How can a nanobody grip a surface where oily side chains, charged groups and exposed backbone lie side by side? That is the problem posed by this site on a DUF190 domain-containing protein, where a helix runs beside a strand. Burying nonpolar surface is generally favorable, but polar groups stripped of water need new partners.

Target sequence: MRVSLLVFRLPSGTPNAEVGKFVKKLYGQATSSWGGKYTYRRPGLLDGVPHRKLLRGVVIVQRKDLAKVLAFLGEWKALVEVREIRPTVEDLQFLEKEPSAHGGGW

Starting nanobody: QWQLVESGGGLVQAGGSLRLSCTASGFTYPILGMGWYRQTAGNEREWVAFILDDGNALYADSVKGRFTISRDNAKNTVYLQMNSLKPEDTAVYYCAAEVSRRLAPKHWGQGTPVTVSS

This is the structural model for those sequences.
């Protein structure tokens, strides 16, 4: 299994509203309805991708999924660095999980 | 100094075909992948297709089955074959490159306009 580490951030000066939108679109968000009585989750891009989030801007994915994540990051003009890594056993446990059905739509 | 030079844009009738090319030169870091984005006036740049240096390619749903991305590593060139063109494919098409080793913005070409008339 080839494994890629991505390090990324939005450009300096990106408005906080755009940063929040990026984070929600990438990682998903919990949302409330009925005055807060119910909580639902809006899926993000990574909900449909086997991954391990080490930090907000640091994610591990399989090489085969790399193009999908890079395409998304490019739409947001993110600064990105990619490295191939040797995964730990723990990394493989995250990467071998099937993505959530409601997060797999992208 | 690095360059991304696009060509192949133009005017075509709906149902027709165009082939875009983008040649990369002058990069000091390895190119991880190259691809195409498009933009219409007043809208954000939209991803179209991307191909990695190992040949792994991915397409936006709106173009899947109609567009094919390919590359010639000897020429540092990527191609976008656009078939069954629709008026909604009208945009400026930008070549983009991602380098593997530097926390850097994506590298962009100057764009090549494509107009699909009905």
């Amino acid at each position: 299994m080839r494994v890629s580490l991505l390090v990324f951030r939005l450009p300096s000066g990106t408005p906080n509203a755009e940063v929040g939108k990026f984070v929600k679109k990438l990682y998903g968000q919990a949302t409330s309805s009925w005055g807060g009585k119910y909580t639902y989750r809006r899926p993000g891009l990574l909900d449909g991708v086997p991954h391990r989030k080490l930090l907000r801007g640091v994610v591990i994915v399989q090489r085969k999924d790399l193009a999908k994540v890079l395409a998304f990051l490019g739409e947001w003009k993110a600064l990105v660095e990619v490295r191939e890594i040797r995964p730990t056993v723990e990394d493989l446990q995250f990467l071998e999980k099937e993505p959530s059905a409601h997060g797999g739509g992208w | 100094q690095w360059q991304l030079v696009e060509s192949g844009g133009g005017l075509v009738q709906a149902g027709g075909s165009l082939r875009l090319s983008c040649t990369a030169s002058g990069f000091t870091y390895p190119i991880l992948g190259m691809g195409w984005y498009r933009q219409t006036a007043g809208n954000e740049r939209e991803w179209v297709a991307f191909i990695l240096d190992d040949g792994n390619a991915l397409y936006a749903d709106s173009v899947k089955g109609r567009f094919t991305i390919s590359r010639d590593n000897a020429k540092n060139t990527v191609y976008l074959q656009m078939n069954s063109l629709k008026p909604e494919d009208t945009a400026v098409y930008y070549c983009a490159a991602e380098v593997s080793r530097r926390l850097a913005p994506k590298h962009w070409g100057q764009g090549t306009p494509v107009t699909v008339s009905s």

All structures and outcomes here are computed rather than measured, with each change in binding reflecting how a structure prediction model rates that variant's interface. Each variant is built on and compared with the reference, the best design so far. Numbering is sequential along each chain, not by an antibody scheme, and residues belong to the nanobody unless marked as the target's.

## Variant 1

In CDR3, Glu98 rests against target Leu70. What does leucine in place of Glu98 do?

Prediction: It is predicted to be strongly deleterious, and no reliable complex emerges. Leucine would seem to suit a nonpolar neighbor, so the contacts leave this unexplained.

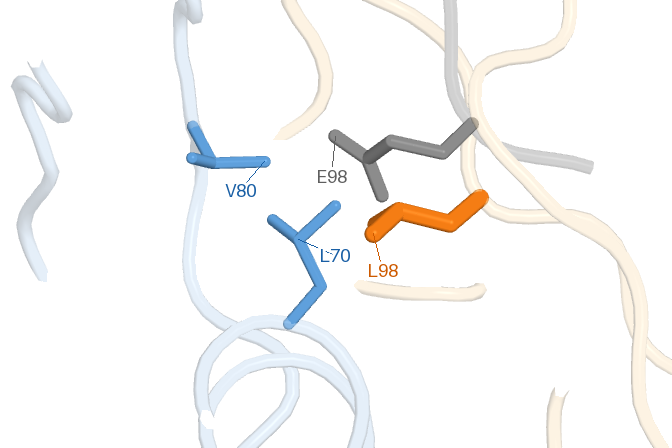
Leucine (orange) in place of Glu98 (gray), with target Leu70 and Val80 (blue). Each close-up shows one of several predicted models, with close polar atoms joined by dashes; the description keeps to bonds found in a majority of the models.

## Variant 2

Pro105 in CDR3 lies against target Leu79. How does tryptophan in place of Pro105 fare?

Prediction: It underperforms in silico, with an uncertain binding mode. The large ring may fit poorly, or the loop may miss proline's rigidity.

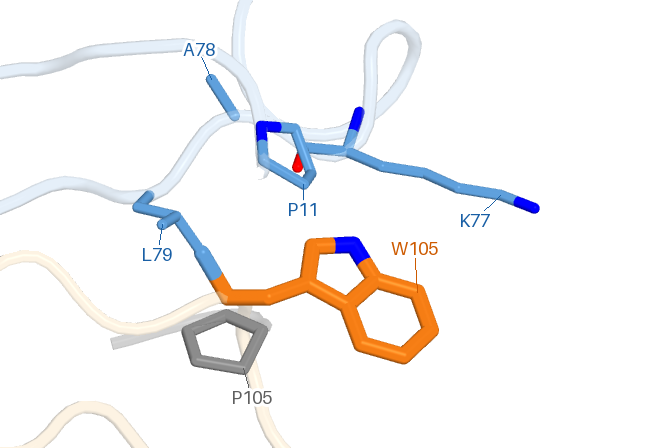
Tryptophan in place of Pro105, near target Pro11, Lys77, Ala78 and Leu79.

## Variant 3

Leu58 in CDR2 contacts target Ala67 and Lys68, while Leu103 and Pro105 in CDR3 meet the strand around target Leu79. What follows from aspartate in place of Leu58, glycine in place of Leu103 and lysine in place of Pro105?

Prediction: This is a far poorer predicted binder, with no dependable placement. Lost packing along the strand is plausible, but the three effects cannot be separated here.

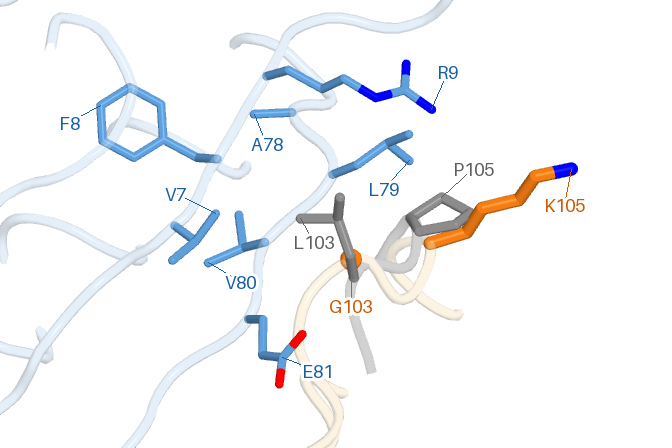
Glycine in place of Leu103 and lysine in place of Pro105, overlaid on the reference pose near target Val7 and Leu79.

## Variant 4

Arg101 in CDR3 only grazes target Glu81 and Arg83. What happens with lysine in place of Arg101?

Prediction: The substitution is predicted to be neutral and is not kept. Lysine brushes target Val80 and Glu81. Arg102 gains a contact with target Glu81, perhaps offsetting the hydrogen bonds that Ser100 and Leu103 lose to the strand.

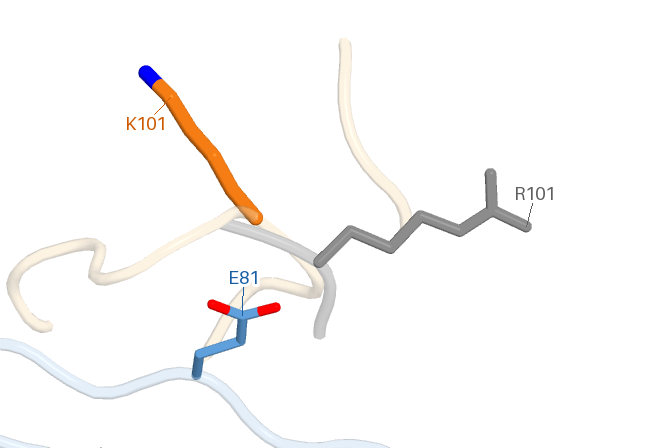
Lysine in place of Arg101, beside target Glu81.

## Variant 5

What about tyrosine in place of Arg101, at the same glancing contact?

Prediction: Predicted binding is essentially unchanged, so arginine stays. Tyrosine also just skims target Glu81 and Arg83, suggesting that this side chain contributes little.

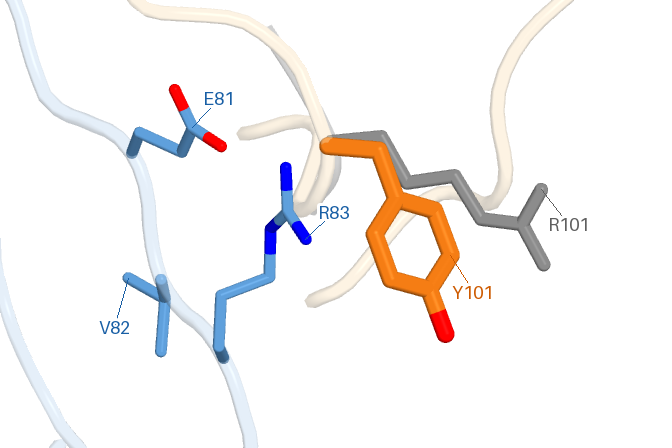
Tyrosine in place of Arg101, near target Glu81, Val82 and Arg83.

## Variant 6

Leu103 nestles against target Val7, Leu79, Val80 and Glu81, and its backbone hydrogen-bonds to the last. How does asparagine in place of Leu103 compare?

Prediction: The variant is predicted to bind much more weakly and finds no convincing orientation. Asparagine is similar in size but polar, so this patch probably needs nonpolar contact.

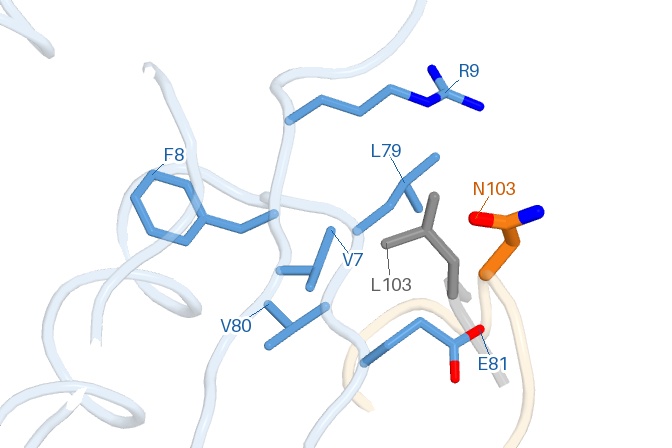
Asparagine in place of Leu103, facing target Val7, Leu79, Val80 and Glu81.

## Variant 7

Leu58 sits against Ala67 and Lys68 of the target helix. What does aspartate in place of Leu58 do alone?

Prediction: It is predicted to be beneficial and becomes the reference. Asp58 still contacts target Lys68, whose positive charge may favor it, although no salt bridge is modelled. Elsewhere, Lys106 gains a hydrogen bond to the backbone of target Leu70, while Ser100 loses its bond to target Val82. Variant 3 therefore probably suffers from its CDR3 substitutions.

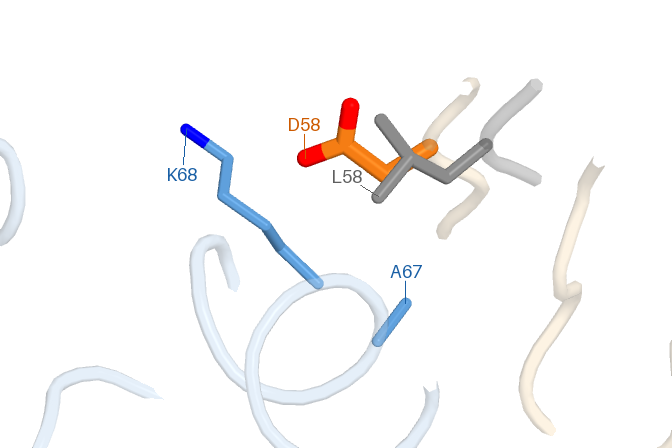
Aspartate in place of Leu58, beside target Ala67 and Lys68.

## Variant 8

Leu52 in CDR2 now touches target Arg63, Leu66 and Ala67. What is the effect of threonine in place of Leu52?

Prediction: It underperforms badly in silico, leaving the complex poorly defined. Shorter and more polar, threonine probably cannot cover this stretch of helix.

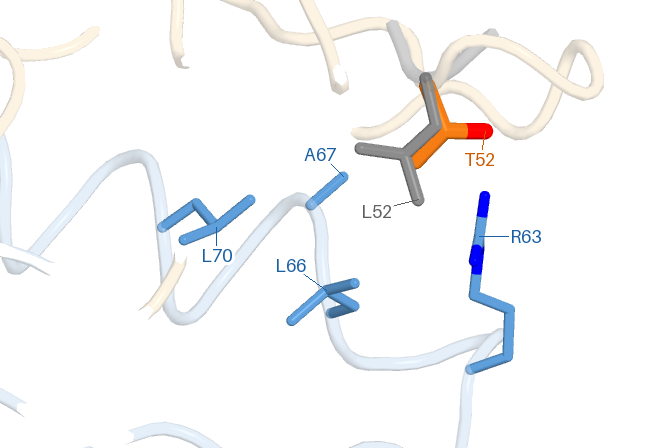
Threonine in place of Leu52, overlaid on the reference pose near target Arg63, Leu66 and Ala67.

## Variant 9

Asn56 in CDR2 skims target Arg63, Lys64 and Ala67, while Arg101 and Pro105 lightly touch opposite ends of the target strand. What comes of aspartate in place of Asn56, glutamate in place of Arg101 and alanine in place of Pro105?

Prediction: Together they are predicted to be highly deleterious, and no trustworthy structure results. Repulsion from target Glu81 or a looser CDR3 could contribute, but neither is tested alone.

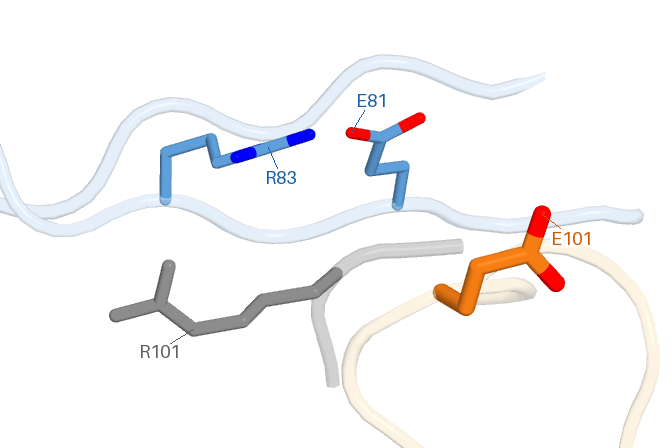
Glutamate in place of Arg101, overlaid on the reference pose near target Glu81 and Arg83.

## Variant 10

Glu98 still leans on target Leu70. With Asp58 present, how does leucine in place of Glu98 fare?

Prediction: It again gives a far poorer predicted binder with no settled placement. The contacts still offer no explanation.

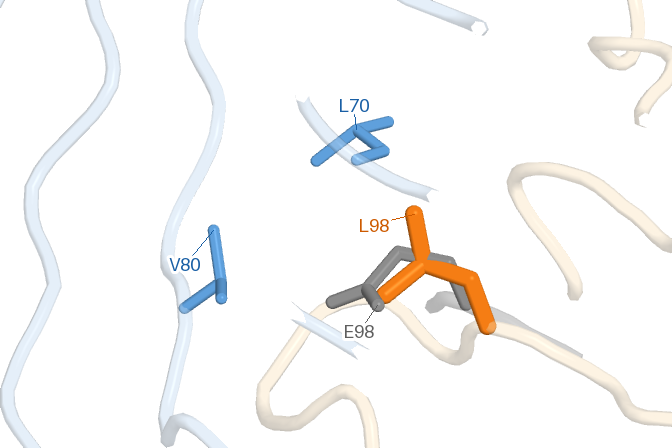
Leucine in place of Glu98, near target Leu70 and Val80.

## Variant 11

Asn56 grazes the target helix, Asp58 meets target Lys68, and Leu103 covers target Leu79 through Glu81. What results from arginine in place of Asn56, glutamate in place of Asp58 and valine in place of Leu103?

Prediction: Much weaker binding is predicted, without a credible arrangement of the chains. Valine's shorter reach would fit the sensitivity seen in variant 6, though either other substitution could share responsibility.

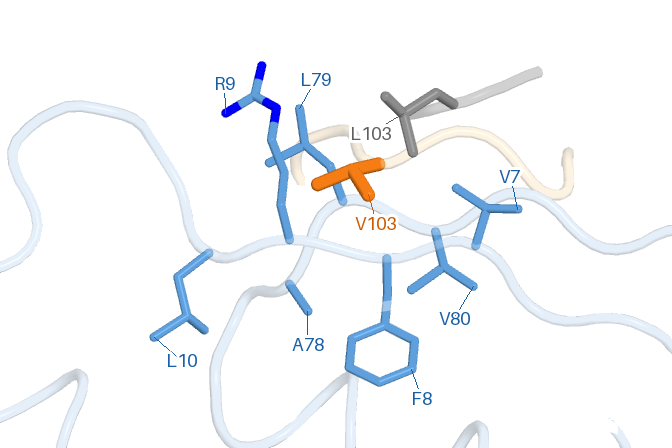
Valine in place of Leu103, overlaid on the reference pose near target Val7, Leu79 and Val80.

## Variant 12

Lys106 in CDR3 lies over target Gly74 and hydrogen-bonds to the backbone of target Leu70. What does phenylalanine in place of Lys106 do?

Prediction: It greatly outperforms the reference in silico and is carried forward with Asp58. The hydrogen bond is gone, but the ring presses against target Leu70, Leu73 and Gly74, and Phe50 gains contact with target Ala71. Glycine has no side chain, so it likely leaves a shallow hollow that suits a flat ring.

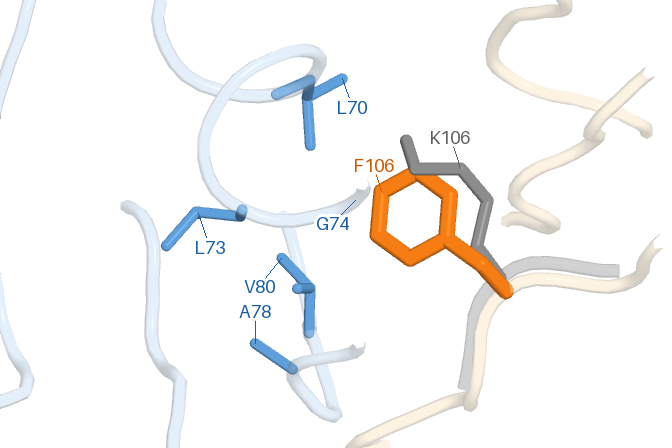
Phenylalanine in place of Lys106, beside target Leu70, Leu73 and Gly74.

## Variant 13

Leu52 still spans target Arg63, Leu66 and Ala67. With Phe106 present, what happens with threonine in place of Leu52?

Prediction: The variant is predicted to bind far more weakly. Of those three partners, threonine keeps only target Ala67, supporting the idea that leucine's reach matters.

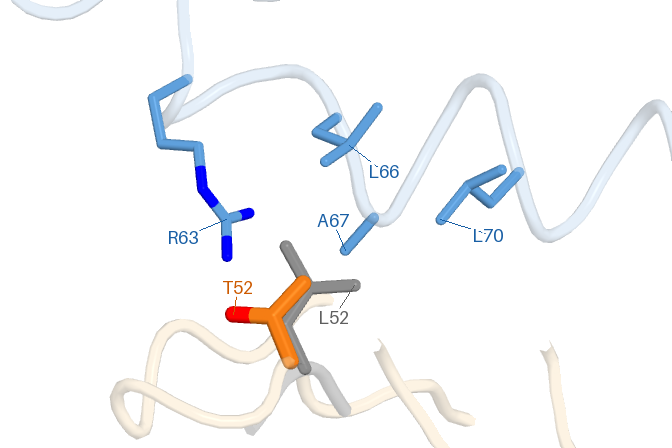
Threonine in place of Leu52, near target Arg63, Leu66 and Ala67.

## Variant 14

Phe50 in CDR2 covers target Leu70 and Ala71, while Asn56 and Arg101 brush the helix and strand respectively. What follows from aspartate in place of Phe50, aspartate in place of Asn56 and glutamate in place of Arg101?

Prediction: The combination is predicted to be severely deleterious, and its geometry is uncertain. Putting a charge on a nonpolar patch is a likely cost, though it is not isolated here.

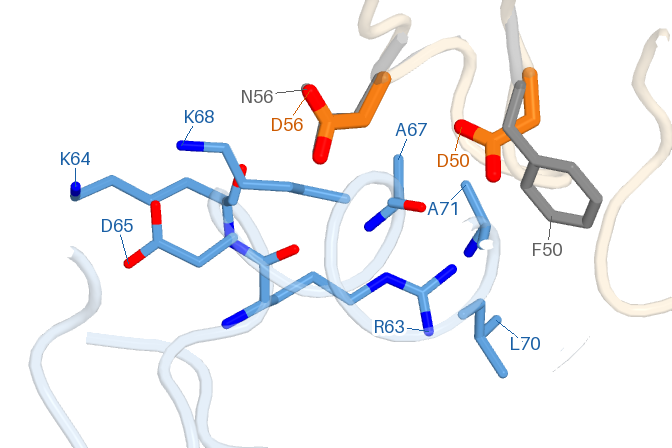
Aspartate in place of both Phe50 and Asn56, overlaid on the reference pose near target Lys64, Ala67, Leu70 and Ala71.

## Variant 15

Asp54 in CDR2 forms salt bridges with target Arg2 and Arg63. How does alanine in place of Asp54 compare?

Prediction: It makes a much poorer predicted binder. Alanine loses both bridges and scarcely reaches target Arg63, so the charge pairing appears important.

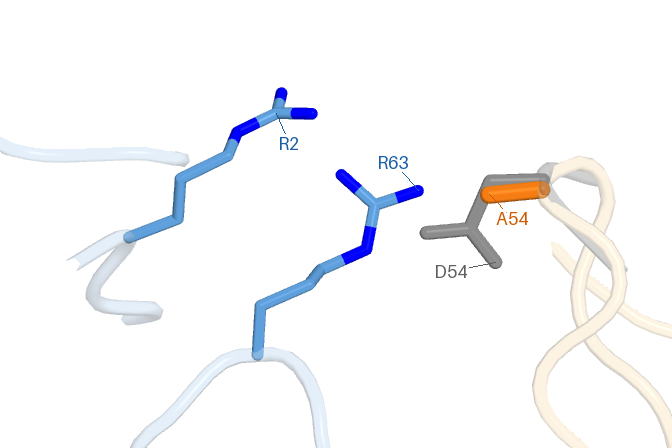
Alanine in place of Asp54, near target Arg2 and Arg63.

## Variant 16

What does glutamate in place of Phe50 do alone, where the ring meets target Leu70 and Ala71?

Prediction: It underperforms sharply in silico, with no reliable binding mode. A carboxylate probably pays heavily to shed water here and cannot replace the ring's packing.

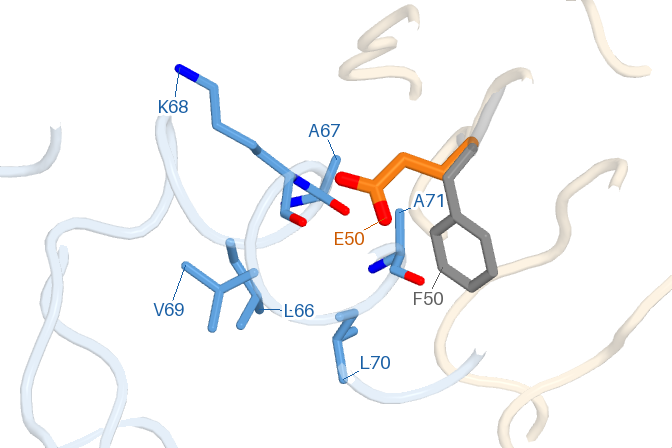
Glutamate in place of Phe50, overlaid on the reference pose near target Ala67, Leu70 and Ala71.

## Variant 17

Asn56 skims the target helix, Ala104 shares a backbone hydrogen bond with target Val80, and Pro105 contacts target Leu79. What comes of tyrosine in place of Asn56, serine in place of Ala104 and lysine in place of Pro105?

Prediction: Far weaker binding is predicted, and the complex is unresolved. Every variant lacking Pro105 underperforms, making its loss a suspect, but the other substitutions may also matter.

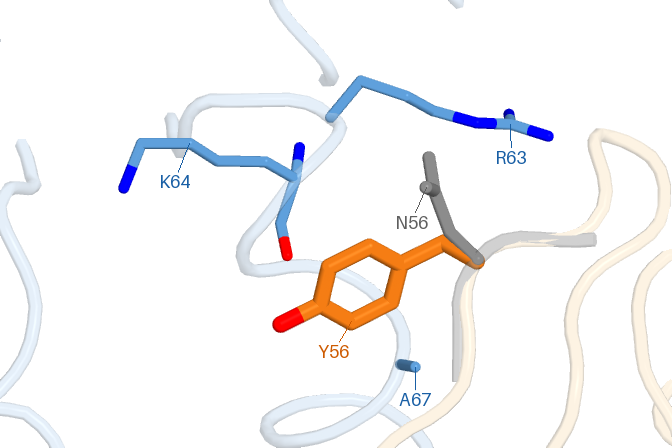
Tyrosine in place of Asn56, overlaid on the reference pose near target Arg63, Lys64 and Ala67.

## Variant 18

Gly33 in CDR1 has no consistent target contact, Glu98 now only grazes target Val80, and Phe106 covers target Leu70, Leu73 and Gly74. What results from alanine in place of Gly33, leucine in place of Glu98 and tyrosine in place of Phe106?

Prediction: This is a better predicted binder, and all three substitutions are kept. Ala33 brushes target Leu70, and Leu98 settles against target Leu70 and Val80. Tyr106 contacts target Leu73, Gly74 and Val80 and hydrogen-bonds to the backbone of target Leu70 and Gly74. Leu98 underperforms alone in variants 1 and 10, so its effect may depend on Ala33 or a ring at position 106. No single substitution can be credited.

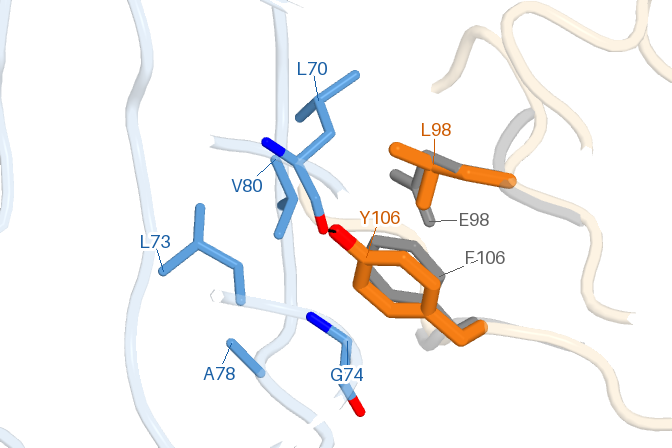
Tyrosine in place of Phe106 and leucine in place of Glu98, near target Leu70, Leu73, Gly74 and Val80.

## What the target asks of a binder

Variant 18 is the best design overall and far outperforms the start in silico. It differs from the start by Ala33, Asp58, Leu98 and Tyr106.

Final nanobody: QWQLVESGGGLVQAGGSLRLSCTASGFTYPILAMGWYRQTAGNEREWVAFILDDGNADYADSVKGRFTISRDNAKNTVYLQMNSLKPEDTAVYYCAALVSRRLAPYHWGQGTPVTVSS

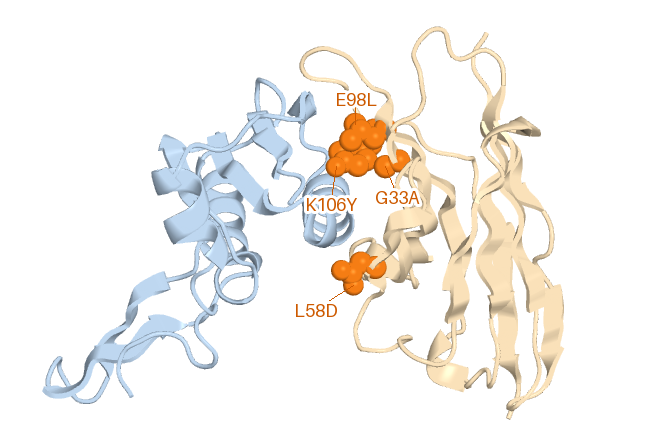
The whole final complex, with the target pale blue, the nanobody pale orange and side chains that differ from the start as orange spheres.

The predictions favor nonpolar cover along the target helix: Phe50, Leu52 and an aromatic ring at position 106 over target Gly74. Framework Tyr37 and Trp47 also contact this helix, though neither is varied. Acidic side chains are favored opposite basic ones, with Asp54 bridging target Arg2 and Arg63, and Asp58 beside target Lys68. Along the target strand, the preferred arrangement has Leu103 and Pro105 flanking the backbone hydrogen bond of Ala104. Position 101 tolerates lysine or tyrosine.

The predictions argue against acids at position 50, small polar side chains at 52 or 103, removing the charge at 54, and replacing Pro105. They support leucine at 98 only in the company of Ala33 and Tyr106.